# Varying a nanobody against a bacterial cytoskeletal protein

The target was a polymer-forming cytoskeletal protein from bacteria, or possibly one domain of it. Its binding site comprised several strands and their neighboring loops, with exposed tyrosines amid polar, charged and small nonpolar residues.

Target sequence: MKKRDEINAFLGSNTEFEGKLSFAGTVRIDGRFKGEIYTEGTLIVGETALIESNVYVNHIVISGEIRGNIVAGKRIEIHAPGKVFGNIEAPAVVIDEGVIFEGNCRMTKPNQSEEQKLAVVR

Starting nanobody (VHH) sequence: QWQLVESGGGLVQAGGSLRLSCTASGFTARILVMGWYRQTAGNEREWVAAILDGGTTNYADSVKGRFTISRDNAKNTVYLQMNSLKPEDTAVYYCAALYFSPDPDIGIRWYWGQGTPVTVSS

A model of the two together, with the target as the first chain:
């Protein structure tokens, strides 16, 4: 099976949504969203986006504005002119020059798996 | 090994009440979101309610005012109190958890229970 394109859905710059967003794969948002975002996938927040949401994601790339807390299982990237107001947590965080970030940042180190620890004990 | 075990489903007359329970075990790291989804035959699973690790609750519009999600951290259990039940609430109800896995290759992932059937008769 051929490798598919990365972006599975697109919310355009003149859109506004409120509610809970859940998806697999990659979604790009350029519009306004208010609510909660829960995904195993990737969220791309374009320069025109305004996200008022808690975000739970594996990978997020931010060039727009987010107001809320972000937990990423793998990586947070914030690129200019991105703005983030809230707490962020991930094992890897990149914040470029020209970004506005107001909040706390916790860089979570992956633990050795408890399954690996249990396997060693056996 | 992780496990989500639902209980409390059954047959109830319209206007009645049921309380669903979901007990989580084997999750050794942080569960970010717990919640309930439901599914009728031939349809996709529909989100019902969620409770975040900080205690914030969210509901689908179709159940607001009738359903209440709550958590007992001592028992690692989430409840869905369903009041004023309608025949349209008939579905298999699934407990779901968004888990921050200690395995860095997994990151954040949804885990699902087996489901508990609810039938609301007129």
């Amino acid at each position: 099976m051929k490798k598919r394109d990365e972006i599975n859905a697109f919310l355009g710059s003149n859109t506004e949504f409120e509610g809970k967003l859940s998806f697999a794969g990659t979604v790009r948002i350029d519009g306004r969203f208010k609510g909660e975002i829960y995904t195993e996938g990737t969220l791309i927040v374009g320069e025109t986006a305004l996200i008022e949401s808690n975000v739970y994601v594996n990978h997020i790339v931010i060039s727009g504005e987010i107001r809320g807390n972000i937990v990423a299982g793998k990586r947070i990237e914030i690129h200019a002119p991105g703005k983030v107001f809230g707490n962020i947590e991930a094992p890897a965080v990149v914040i470029d020059e020209g970004v506005i970030f107001e909040g706390n940042c916790r860089m979570t180190k992956p633990n050795q798996s408890e399954e690996q620890k249990l396997a060693v004990v056996r | 090994q992780w496990q989500l075990v639902e209980s409390g489903g059954g047959l109830v007359q319209a206007g009645g009440s049921l309380r669903l329970s979901c007990t989580a075990s084997g999750f050794t790291a942080r569960i970010l979101v717990m919640g309930w989804y439901r599914q009728t035959a031939g349809n996709e699973r529909e989100w019902v309610a969620a409770i975040l690790d900080g205690g914030t609750t969210n509901y689908a519009d179709s159940v607001k005012g009738r359903f209440t999600i709550s958590r007992d951290n001592a028992k690692n259990t989430v409840y869905l109190q369903m009041n004023s039940l309608k025949p349209e609430d008939t579905a298999v109800y699934y407990c779901a958890a968004l888990y921050f896995s200690p395995d860095p290759d997994i990151g954040i992932r949804w885990y699902w229970g087996q489901g508990t059937p609810v039938t609301v008769s007129s």

Residues are numbered sequentially along each chain, not by an antibody scheme. All structures were predicted, and all rankings were computed from them rather than measured. Each round made one replacement in the parent, the best design up to that point.

## The CDR1 salt bridge and the CDR3 backbone

Round 1 tested R30K in CDR1, where arginine formed a salt bridge with target Glu89. The variant ranked worse and was set aside. No reliable complex could be modelled, although lysine kept the charge, so arginine's reach or its broad guanidinium group may have mattered.

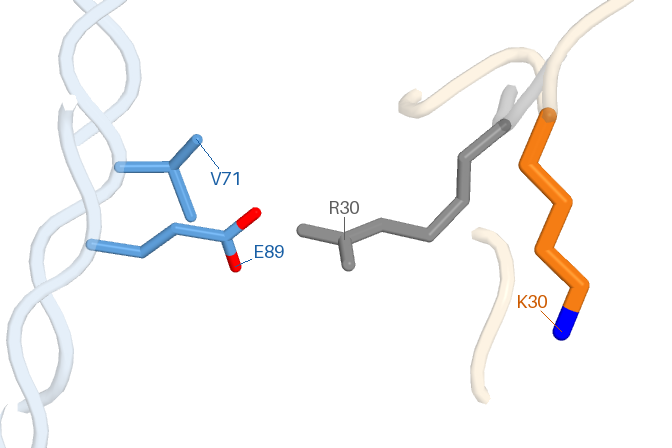
R30K is shown with the old side chain gray, the new one orange, and target Val71 and Glu89 blue. These views use one predicted model apiece and draw its polar contacts as dashes; only those that persist from model to model count as bonds in the text.

In round 2, I108L changed a CDR3 residue that lay against target Val71, Ala72 and Gly73 and made a backbone hydrogen bond to target Asn58. It ranked worse than the parent. The nanobody could not be placed with confidence, suggesting that isoleucine's β-branched shape helped support this stretch of loop.

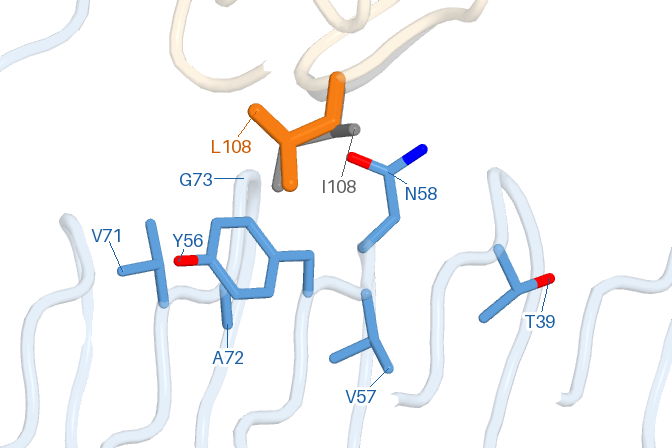
I108L is shown with target Tyr56, Val57, Asn58 and Val71 through Gly73.

## The tyrosine patch and its flanks

Round 3 introduced L52E in CDR2, where leucine rested on target Tyr38, Asn54 and Tyr56. This design ranked far better and became the parent. Glutamate hydrogen-bonded to each of those residues and still lay against the tyrosines, while binder Ile108 shifted its packing from target Val71 and Gly73 to Asn58. The carboxylate probably satisfied hydroxyl and amide groups that leucine could only cover.

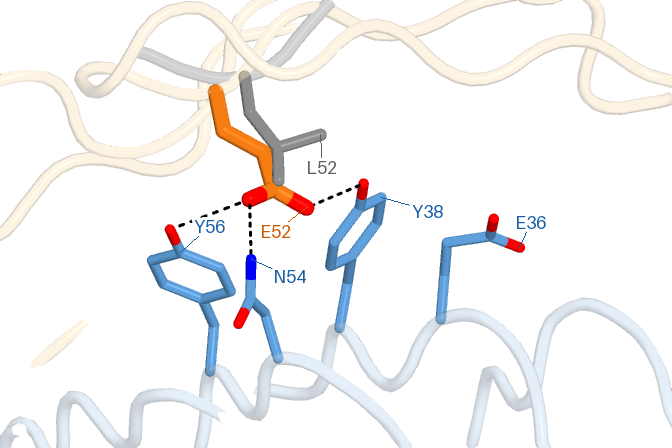
L52E is shown among target Glu36, Tyr38, Asn54 and Tyr56.

The replacement in round 4, F100L, removed a CDR3 ring that contacted target Val71 and Gly73. The ranking hardly moved, and the parent was kept. Leucine only grazed Gly73, but new packing by binder Pro104 on target Pro110, and binder Ile108 on Gly73, may have compensated.

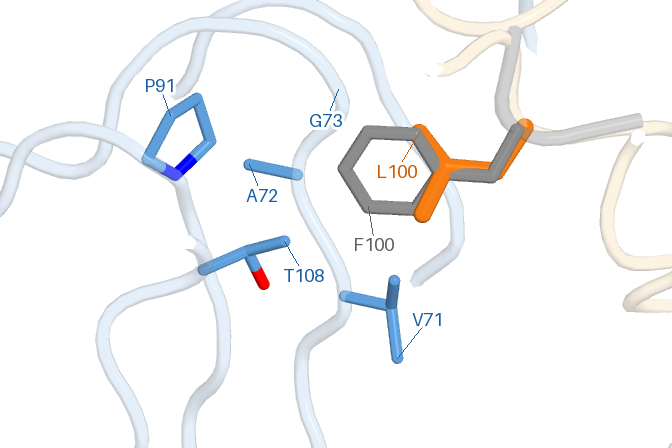
F100L is shown with target Val71, Ala72, Gly73, Pro91 and Thr108.

Round 5 tested N58W at the binder's own Asn58, a CDR2 residue that touched target Glu36 and hydrogen-bonded to target Tyr38. The result ranked far worse. Tryptophan made little contact with either, and binder Glu52 lost its packing against Tyr38. The indole was probably too bulky to settle here.

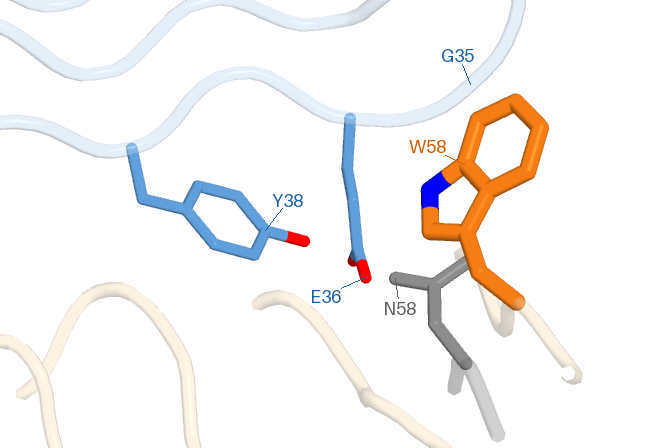
N58W is shown beside target Gly35, Glu36 and Tyr38.

In round 6, D53E lengthened a CDR2 side chain that just brushed target Tyr56. It ranked better and was carried forward. Glu53 had no stable partner on the target, but binder Ile106 gained a backbone hydrogen bond to target Asn58, and binder Ile108 came against target Tyr56. The benefit may have been indirect, since local contacts did not explain it.

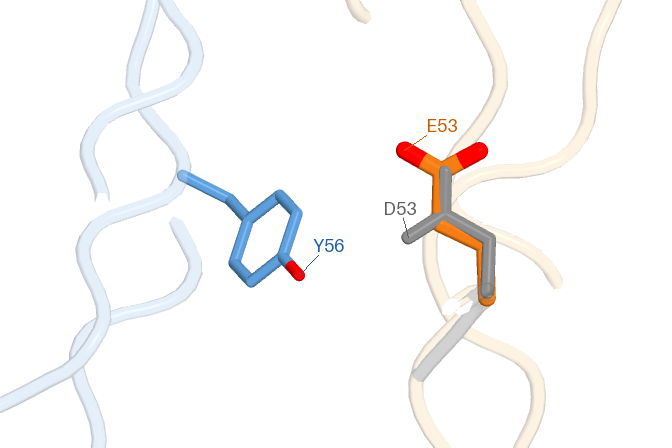
D53E is shown near target Tyr56.

Round 7 made the same extension in CDR3, D105E, at a residue with a backbone hydrogen bond to target Lys74. Variant and parent ranked about equally, so aspartate stayed. The bond persisted, apparently indifferent to side-chain length.

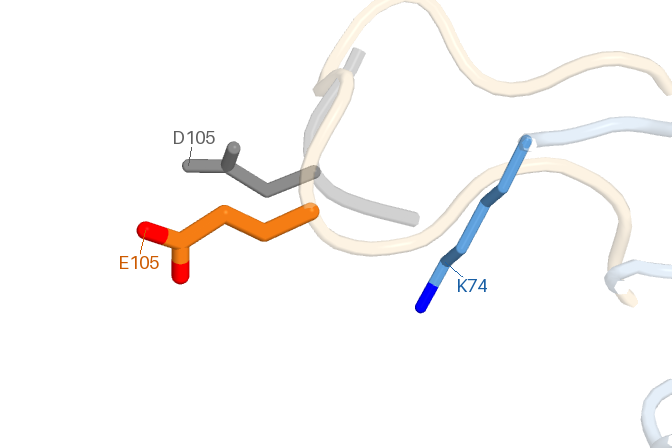
D105E is shown with target Lys74.

## The surface around target Lys20 and Glu36

Round 8 returned to binder Asn58 with N58L, replacing the amide that met target Glu36 and bonded to target Tyr38. The variant ranked better and became the parent. Leucine lay against target Lys20 and Glu36, and binder Glu52 and Thr56 also closed on Glu36. This broader packing apparently outweighed the approach of like charges at Glu52 and the loss of hydrogen bonds, both the asparagine's and that between binder Tyr37 and target Lys20.

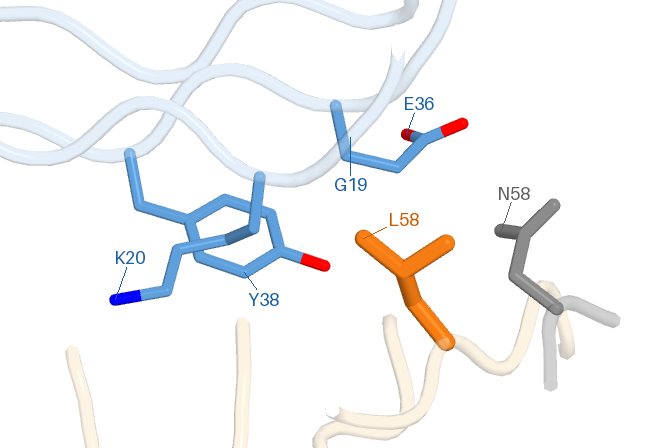
N58L is shown with target Gly19, Lys20, Glu36 and Tyr38.

In round 9, L58H put a polar ring where leucine touched target Lys20 and Glu36. Histidine ranked worse, and leucine was retained. The ring contacted and hydrogen-bonded to Glu36, and the bond from binder Tyr37 returned, but position 58 no longer packed against Lys20, nor did binder Glu52 and Thr56 against Glu36. Compact aliphatic packing thus seemed more valuable here than added hydrogen bonds.

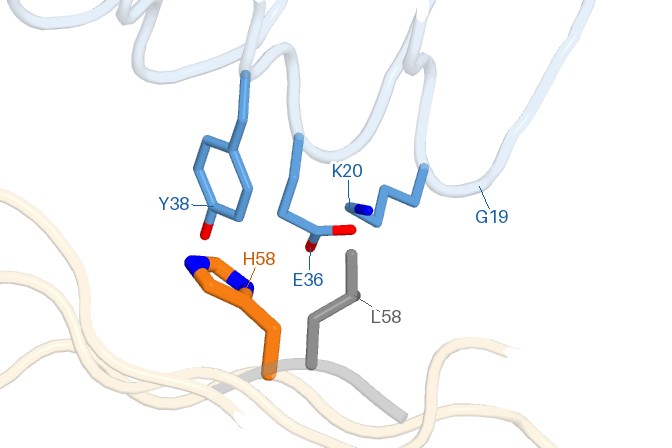
L58H is shown with target Gly19, Lys20, Glu36 and Tyr38.

## The CDR3 tip and the rim of the site

Round 10 tested P102V at a CDR3 proline that skimmed target Pro110 and Asn111. It ranked about level with the parent and was not adopted. Valine reached those residues just as faintly, so proline's rigidity appeared dispensable.

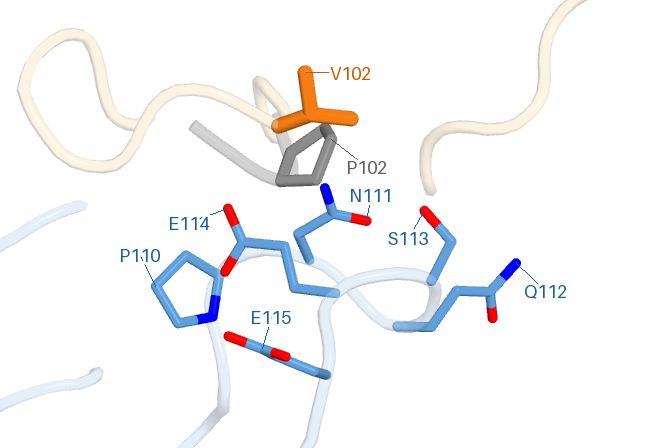
P102V is shown beside target Pro110 through Glu115.

D105A, in round 11, removed the carboxylate from the residue with a backbone bond to target Lys74. The ranking was essentially unchanged, and the parent stood. Alanine kept the bond, and binder Phe100 added contact with target Ala72. Together with round 7, this suggested that position 105 contributed through its main chain.

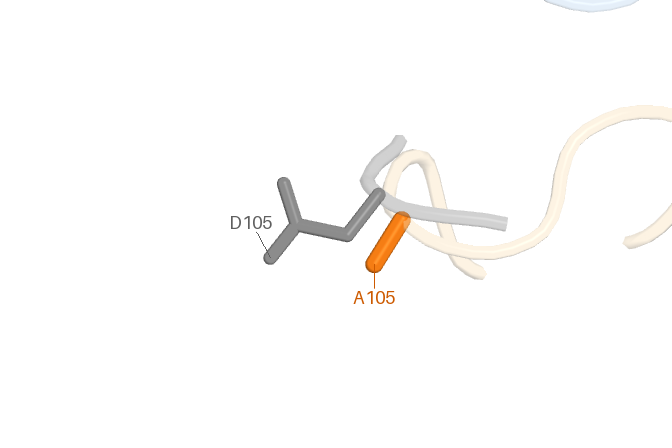
D105A is shown with no target residue close enough to draw.

Round 12 placed a positive charge at the proline bordering target Pro110 and Asn111, through P102R. This ranked about the same, so proline remained. Arginine scarcely engaged either residue and seemed to find no use for its charge. Elsewhere, binder Phe100 gained contact with target Ala72, while binder Thr56 left target Glu36.

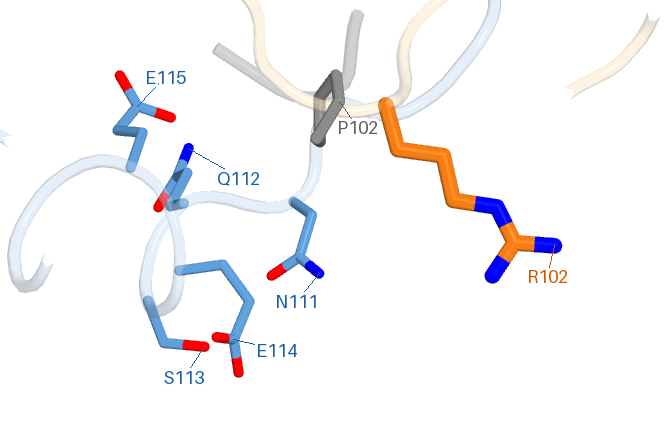
P102R is shown alongside target Asn111 through Glu115.

In round 13, P102Y exchanged the same lightly engaged proline for an aromatic residue. It ranked neither clearly better nor worse and was not kept. Tyrosine did settle against target Thr108 and Gln116, but contact at this edge of the site apparently added little.

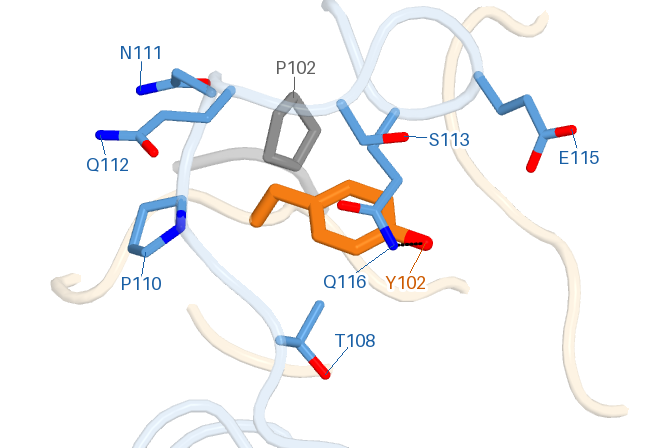
P102Y is shown with target residues including Thr108, Pro110, Asn111 and Gln116.

Round 14 tested R30N, substituting a short, neutral amide for the arginine paired with target Glu89. The design ranked worse, leaving arginine in place. Asparagine hardly reached Glu89, and binder Phe100 lost contact with target Pro91. Since lysine had also fallen short, the position probably depended on arginine's geometry as well as its charge.

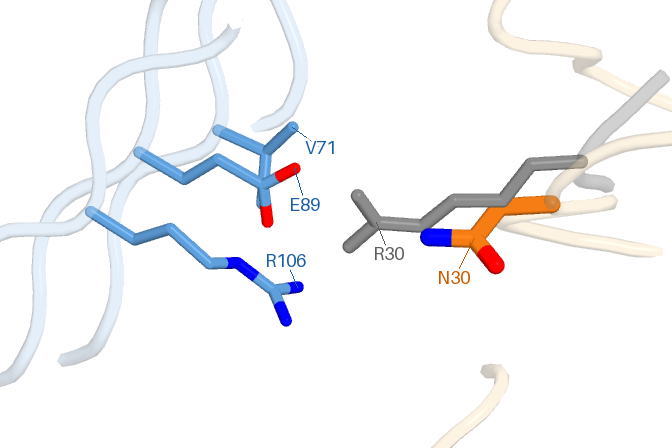
R30N is shown with target Val71, Glu89 and Arg106.

In round 15, I106E altered the CDR3 residue that had a backbone hydrogen bond to target Asn58. Its rank was close to that of the parent, which was retained. Glutamate lost the bond and only brushed target Asn58 and Lys74, and binder Thr56 parted from target Glu36. A new salt bridge between binder Arg109 and target Glu40 may have offset these losses.

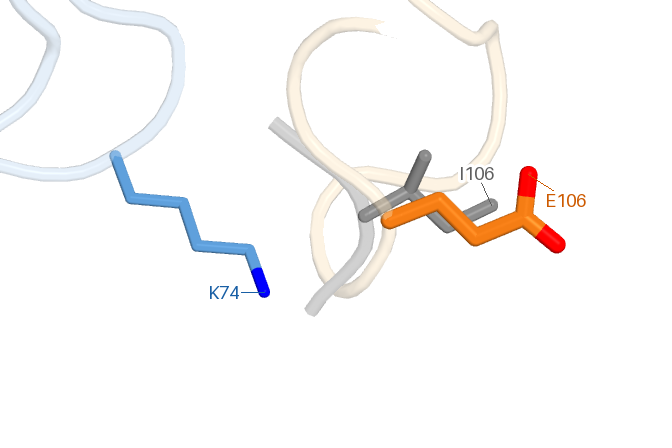
I106E is shown near target Lys74.

Round 16 made P104L at a CDR3 proline in marginal contact with target Lys74. The two designs ranked about alike, and proline stayed. Leucine reached target Pro91, another peripheral contact that seemed to bring no net benefit.

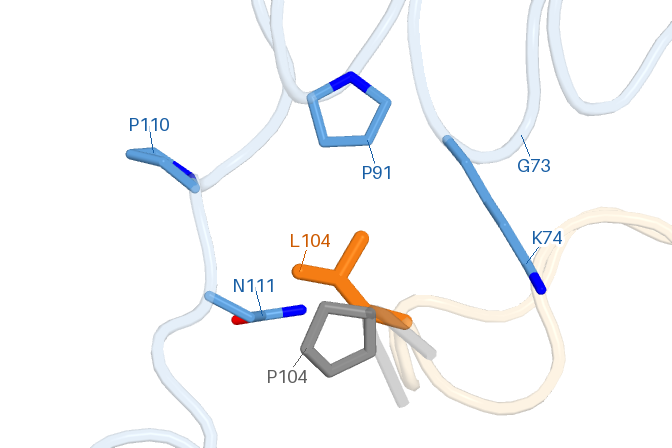
P104L is shown with target Gly73, Lys74, Pro91, Pro110 and Asn111.

## The interface as a whole

The best design was the parent established in round 8, carrying L52E, D53E and N58L. It ranked far better than the starting nanobody, and its interface was predicted with confidence.

Final nanobody sequence: QWQLVESGGGLVQAGGSLRLSCTASGFTARILVMGWYRQTAGNEREWVAAIEEGGTTLYADSVKGRFTISRDNAKNTVYLQMNSLKPEDTAVYYCAALYFSPDPDIGIRWYWGQGTPVTVSS

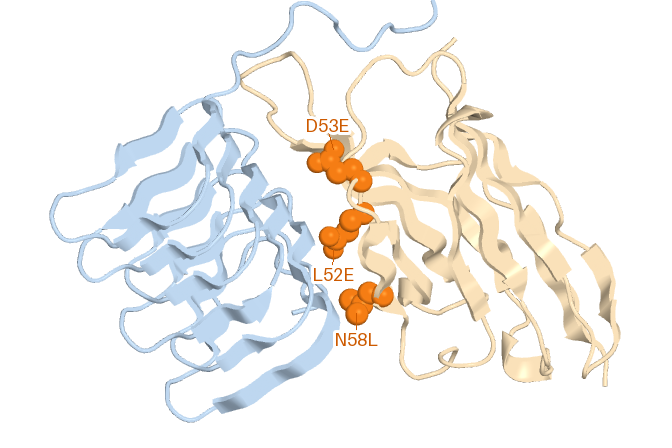
The final complex is shown with the target pale blue, the binder pale orange, and side chains that differ from the start as orange spheres.

The predictions favored a binder that both covered the target's tyrosines and satisfied their polar groups. Binder Leu32, Val33, Ala50, Ile108 and Trp110 supplied nonpolar cover for target Tyr38 or Tyr56, while binder Glu52 hydrogen-bonded to those tyrosines and target Asn54. Binder Trp47 rested on target Lys20, and binder Arg109 and Trp110 on target Glu40. Of these binder positions, only 52 and 108 were varied, so the roles of the others rested on modelled contacts alone.

Besides glutamate at binder position 52, the rankings favored arginine at 30 facing target Glu89, leucine at 58 across target Lys20 and Glu36, isoleucine at 108 beside target Asn58, and, for less clear reasons, glutamate at 53. They disfavored lysine or asparagine at 30, leucine at 108, and histidine or especially tryptophan at 58. Binder positions 100, 102, 104, 105 and 106 tolerated the replacements tried, but extra contact at that rim brought no clear gain in predicted binding.